Mutating a minibinder against a DUF3237 domain-containing protein

The target is a bacterial DUF3237 domain-containing protein.

Target sequence: MSEYKGNPGELVYQYNLKITQLVEYGSSADAVFSGQSASPAEGARFDVYFEGVITGPRIKGTVRGVDYLHIRADGRCQLDIKAEITTEDGKKIALRADGVATPERGSPIVQLRENATLTTNHPEYAWVNLIQVWAPGTVDLSKGEIQVTGYAA

Starting binder: MTREERIRAILASARRDLDAFIRTLSPADRRRLRARQRRVLRANPGINSEVPIVIAANFFELKLKQELQ

All structures and binding effects described here are predicted by computation, and none has been measured.

1. Problem: What does S49→R, in the binder's third helix, do to the starting design? Solution: It is predicted to strengthen binding. Neither serine nor arginine makes a lasting contact with the target, and the binder's R3 even loses a salt bridge to target E104, so the contacts leave the gain unexplained. This variant becomes the baseline.

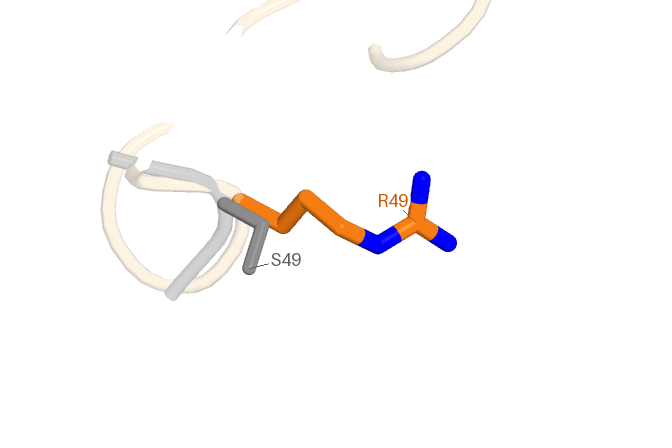
S49→R, with no target residue near enough to draw; close-ups show the old side chain in gray, the new in orange and target residues in blue. In every panel, a dashed line is a polar contact in that particular model; some don't hold up in repeat predictions, and the text doesn't count them.

2. Problem: What follows from placing a negative charge in the first helix with S13→D? Solution: Predicted binding is essentially unchanged. Serine hydrogen-bonds to the target's K143, and aspartate turns that into a salt bridge. The lysine already pairs with binder D17 in the starting design, so a second acid may add little. The baseline keeps serine.

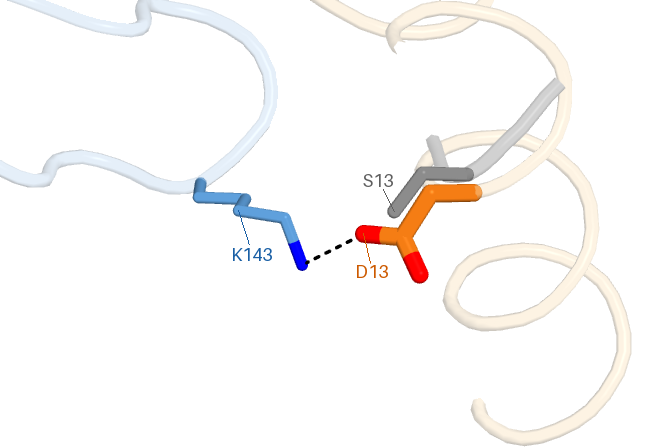
S13→D beside target K143.

3. Problem: Does shortening a first-helix side chain with I7→V matter? Solution: The complex is predicted to be about as stable as before. Valine rests against S107 in a target loop, just as isoleucine does, so the extra carbon seems dispensable. I7 stays.

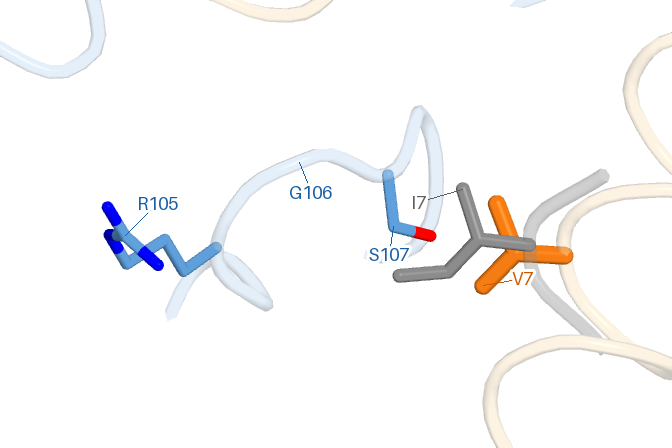
I7→V with target R105, G106 and S107.

4. Problem: How does the third helix take the bulkier A56→L? Solution: No appreciable change in binding is predicted. Alanine sits against the target's D30, whereas leucine only grazes D30 and S34. Nearby contacts shuffle: binder V40 and A43 reach target Q36, while binder R36 loses its hydrogen bond to target S28. These gains and losses may cancel, and the mutation is not kept.

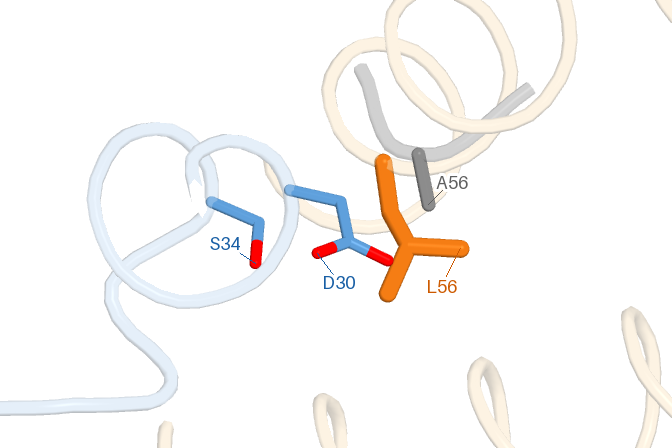
A56→L with target D30 and S34.

5. Problem: What happens when V54→T swaps a methyl for a hydroxyl in the third helix? Solution: Predicted stability stays about level. Valine lies against the target's S142, and the similarly shaped threonine hardly reaches it. Elsewhere, binder R3 regains its salt bridge to target E104 and binder I10 slips off target P108. The contact at 54 appears to be a minor one, and the baseline stands.

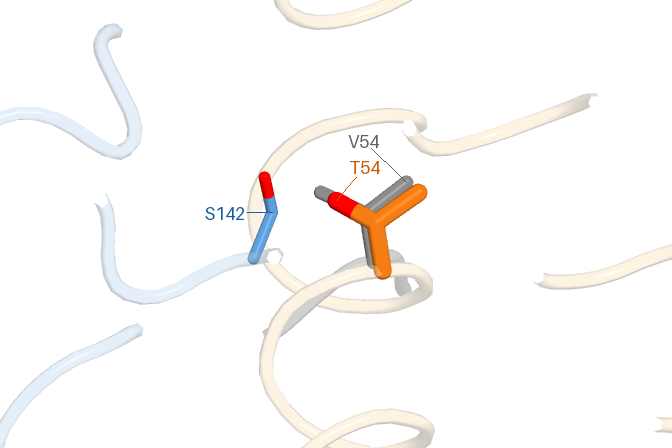
V54→T beside target S142.

6. Problem: What is the effect of N58→R, further along the same helix? Solution: The mutation is predicted to weaken binding. Asparagine hydrogen-bonds to the backbone of target L141 and nestles against L141, S142 and K143. Arginine bonds to the S142 backbone instead and gives up L141 entirely. The short amide probably fits this loop better than a long side chain, which also brings positive charge near K143. N58 is retained.

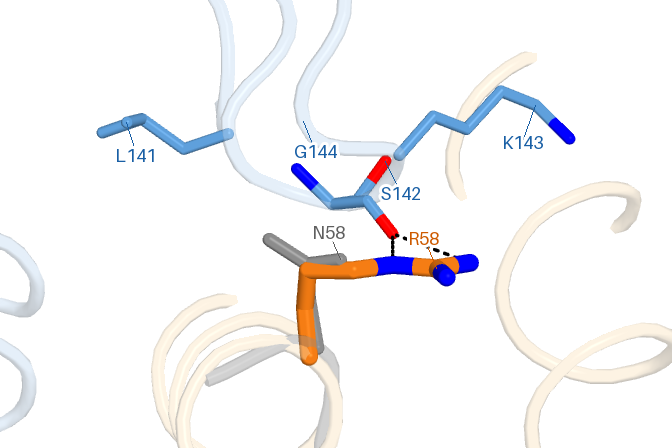
N58→R with target L141, S142, K143 and G144.

7. Problem: The target presents the acids E24 and D30 to the third helix, so what does F59→K do there? Solution: It is predicted to destabilize the complex severely. Phenylalanine covers a largely hydrophobic patch made of target L22, A29, D30, F33 and L141. Lysine forms salt bridges with both acids and a hydrogen bond to target S28, but leaves all four nonpolar residues. Ion pairs that compete with water evidently cannot replace a buried aromatic ring here. F59 stays.

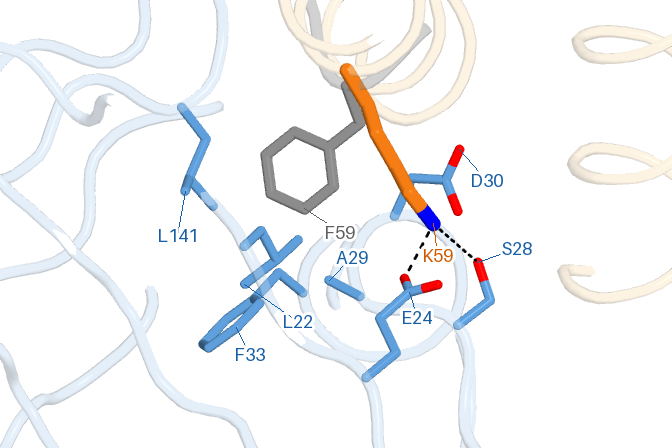
F59→K with target L22, E24, S28, A29, D30, F33 and L141.

8. Problem: How does I10→M, one hydrophobic residue for another in the first helix, fare? Solution: Weaker binding is predicted. Isoleucine touches both P108 and I109 of the target, while methionine holds only I109. The binder's I55 also comes away from P108. A branched, compact side chain may organize the packing around this proline better than a flexible one. The baseline keeps I10.

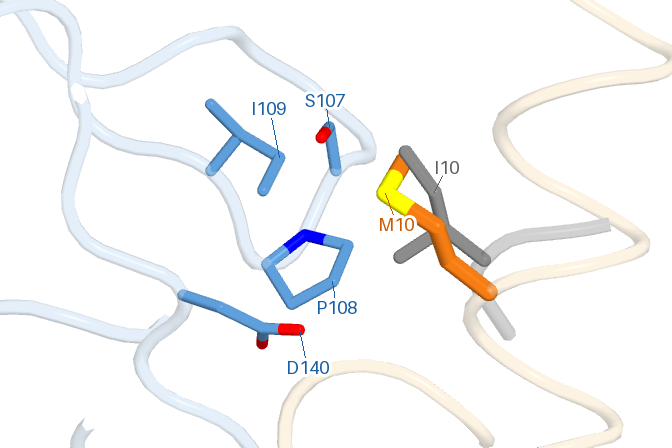
I10→M with target S107, P108, I109 and D140.

9. Problem: What comes of A56→P in the third helix? Solution: A large destabilization of the complex is predicted, and the variant cannot be placed reliably on the target. Alanine touches target D30, but leucine weakens that contact at no clear cost in step 4. The likelier cause is the backbone: proline lacks an amide hydrogen and could kink the helix between I55 and F59. The mutation is dropped.

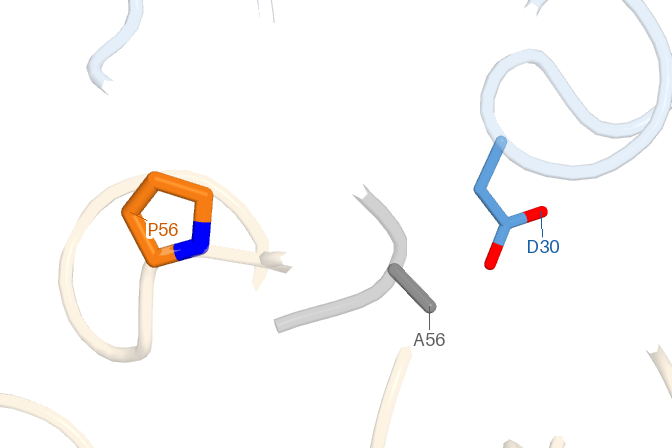
A56→P beside target D30, with the variant laid onto the baseline's pose.

10. Problem: What do three third-helix mutations, A56→E/F59→Y/L62→A, do together? Solution: They are predicted to weaken binding sharply, and no trustworthy bound arrangement emerges. In the baseline, A56 adjoins target D30, F59 fills the hydrophobic patch, and L62 lies on the target strand at I19, T20 and Q21. Charge repulsion, a buried hydroxyl and lost strand packing are all plausible, but this step cannot separate them. None of the three is kept.

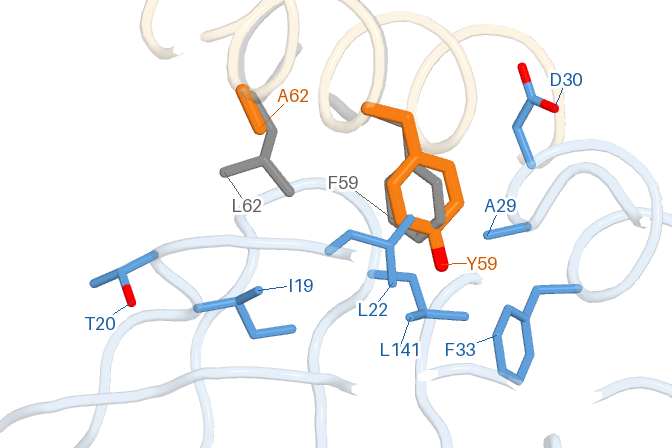
F59→Y and L62→A, laid onto the baseline's pose, with target I19, T20, L22, A29, D30, F33 and L141.

11. Problem: What about I10→V/R36→Y/A56→Q, one mutation in each helix? Solution: The set is predicted to destabilize the complex. Valine preserves the contacts with target P108 and I109, and glutamine trades touching target D30 for a hydrogen bond to target Q36. Tyrosine hydrogen-bonds to D30, giving up arginine's salt bridge there and its bond to target S28. Binder N44 also releases target S34 and G35. No single mutation can be blamed, and the baseline is unchanged.

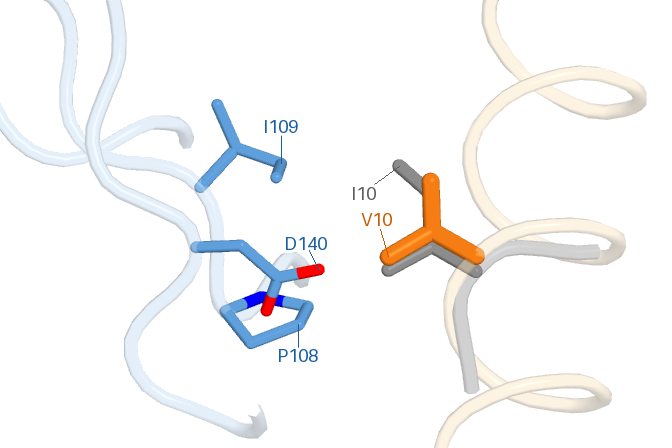
I10→V with target P108, I109 and D140.

12. Problem: How does A43→L/P52→V/A57→G, spanning the second and third helices, compare with the baseline? Solution: Together these mutations are predicted to stabilize the complex. Leucine brushes target A31 and S37, where alanine has no lasting contact. Valine settles against target S34, which proline only skims, and position 57 stays clear of the target with either residue. In the binder's loop, N44 moves its hydrogen bond from the backbone of target G35 to that of Q36, and I47 lies against G35. A closer fit to this stretch may explain the gain, though the credit cannot be divided. All three enter the baseline.

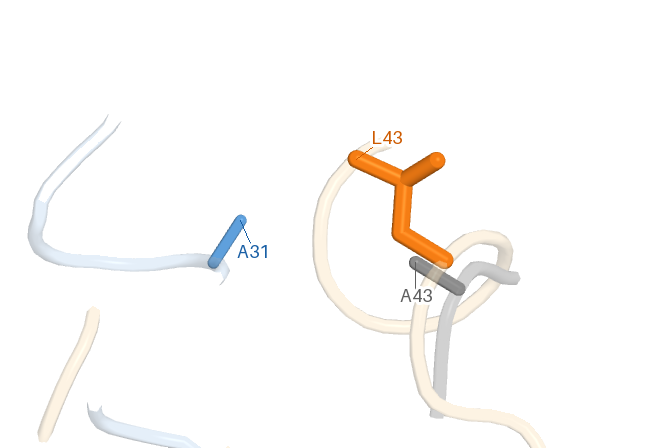
A43→L beside target A31.

13. Problem: What is the consequence of R6→Y in the first helix? Solution: Binding is predicted to hold about steady. Arginine forms a salt bridge with the target's E104, while tyrosine makes only glancing contact with E104 and I109. This ion pair, probably exposed to water, seems to contribute little. R6 remains.

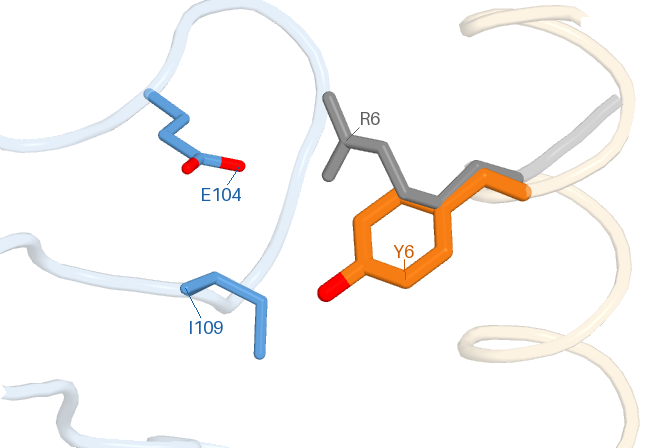
R6→Y with target E104 and I109.

14. Problem: What results from R3→I/A14→D/L62→Y, in the first and third helices? Solution: The combination is predicted to destabilize the complex greatly, leaving its geometry uncertain. In the baseline, R3 bonds to the backbone of target R105, A14 skims target S142 and K143, and L62 rests on target I19, T20 and Q21. Aspartate might be poorly hydrated at 14, or tyrosine too large at 62, but neither is tested alone. The set is discarded.

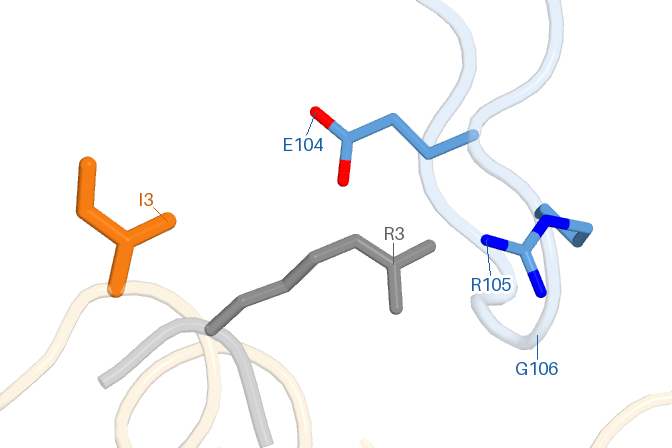
R3→I with target E104, R105 and G106, the variant laid onto the baseline's pose.

15. Problem: How does the third helix respond to I55→S/N58→M/K63→N? Solution: Binding is predicted to weaken greatly. Isoleucine sits against target P108 and L141, which the small, polar serine scarcely reaches. Methionine extends its packing to target G144 but cannot make asparagine's hydrogen bond to the L141 backbone. Asparagine at 63 loses the salt bridge to target E24, and binder F59 also parts from L141. The loosening around L141 is a likely cause, though the individual shares are unknown. The baseline stands.

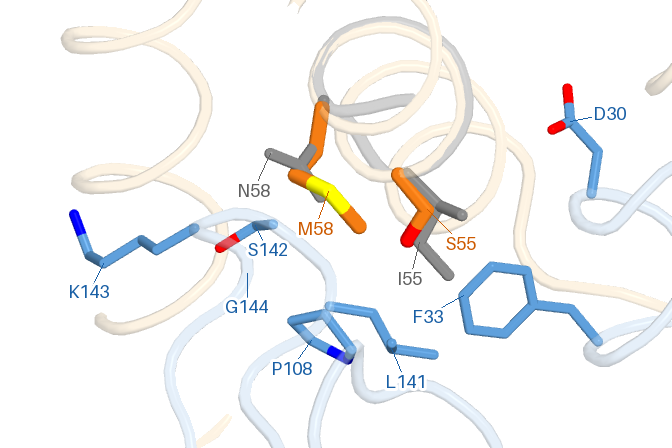
N58→M and I55→S with target D30, F33, P108, L141, S142, K143 and G144.

16. Problem: What does R3→P do at the start of the first helix? Solution: It is predicted to leave stability much the same. Arginine's hydrogen bond to the backbone of target R105 disappears with no replacement, so its loss alone is unlikely to explain step 14. Proline is generally easier to accommodate in a helix's first turn than mid-helix, as at 56. The baseline keeps R3.

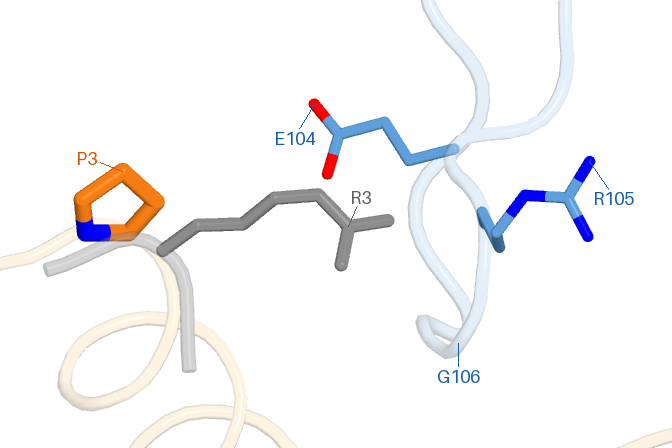
R3→P with target E104, R105 and G106.

17. Problem: What does Q66→L change near the end of the third helix? Solution: Predicted binding scarcely moves. Both side chains lie against the target's Q21, but leucine cannot make glutamine's hydrogen bond to the backbone of target L22. Binder V40 gains a contact with target A31. The hydrogen bond appears expendable, and Q66 stays.

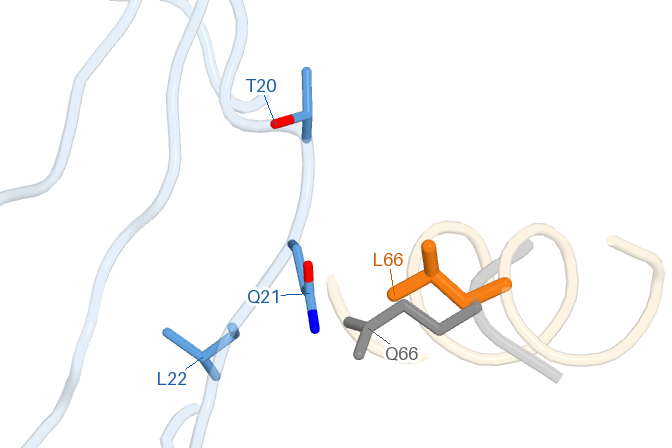
Q66→L with target T20, Q21 and L22.

18. Problem: What happens with R36→F in the second helix? Solution: This mutation is predicted to destabilize the complex. Arginine makes a salt bridge with target D30 and a hydrogen bond to target S28, whereas phenylalanine merely leans on D30. Binder N44 loses its bonds to the backbone of target A31 and Q36, and binder I47 leaves target G35. Together with step 11, this suggests that the charge pair helps seat the neighboring loop. R36 is retained.

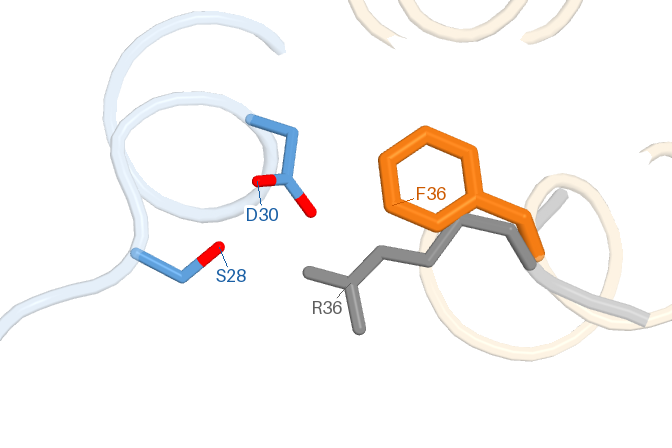
R36→F with target S28 and D30.

19. Problem: How does the polar substitution I7→Q fare in the first helix? Solution: It is predicted to make little difference to binding. Isoleucine rests on target G106 and S107, and glutamine instead hydrogen-bonds to the backbone of target R105. As in step 3, the position appears permissive. The baseline keeps isoleucine.

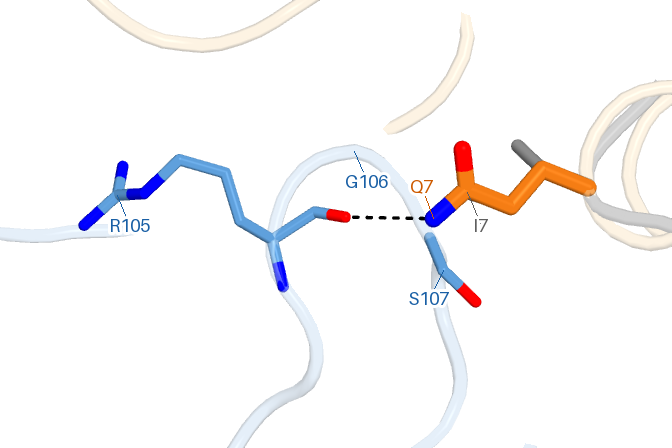
I7→Q with target R105, G106 and S107.

The best design overall is the baseline from step 12, carrying A43→L/S49→R/P52→V/A57→G. It is predicted to bind more strongly than the starting design, and its interface is modelled with confidence.

Final binder: MTREERIRAILASARRDLDAFIRTLSPADRRRLRARQRRVLRLNPGINREVVIVIAGNFFELKLKQELQ

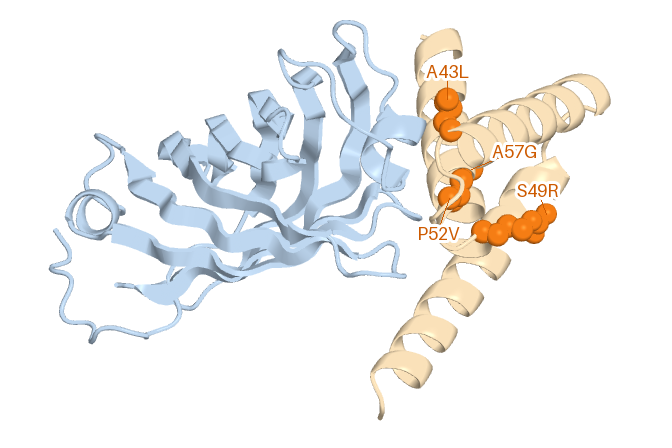
The final complex, with the target in pale blue, the binder in pale orange and the side chains that differ from the start as orange spheres.

What does this target want from a binder? The predictions favor an unbroken third helix with a nonpolar aromatic residue, F59, over target L22, A29, F33 and L141. They also favor a branched hydrophobic I10 against target P108 and I109, a short amide at N58 bonding to the target's L141 backbone, and a positive R36 facing target D30. Aliphatic I55 and L62 and the K63 salt bridge look worth keeping, although they change only in combination with other mutations. R49 and the L43/V52/G57 group are favored too, the first for no evident reason and the others only as a set.

Binder positions 3, 6, 7, 13, 54 and 66 tolerate the single substitutions tried. The predictions argue against proline at 56, an aromatic ring at 36, long flexible side chains at 10 or 58, and trading the hydrophobic packing at 59 for salt bridges.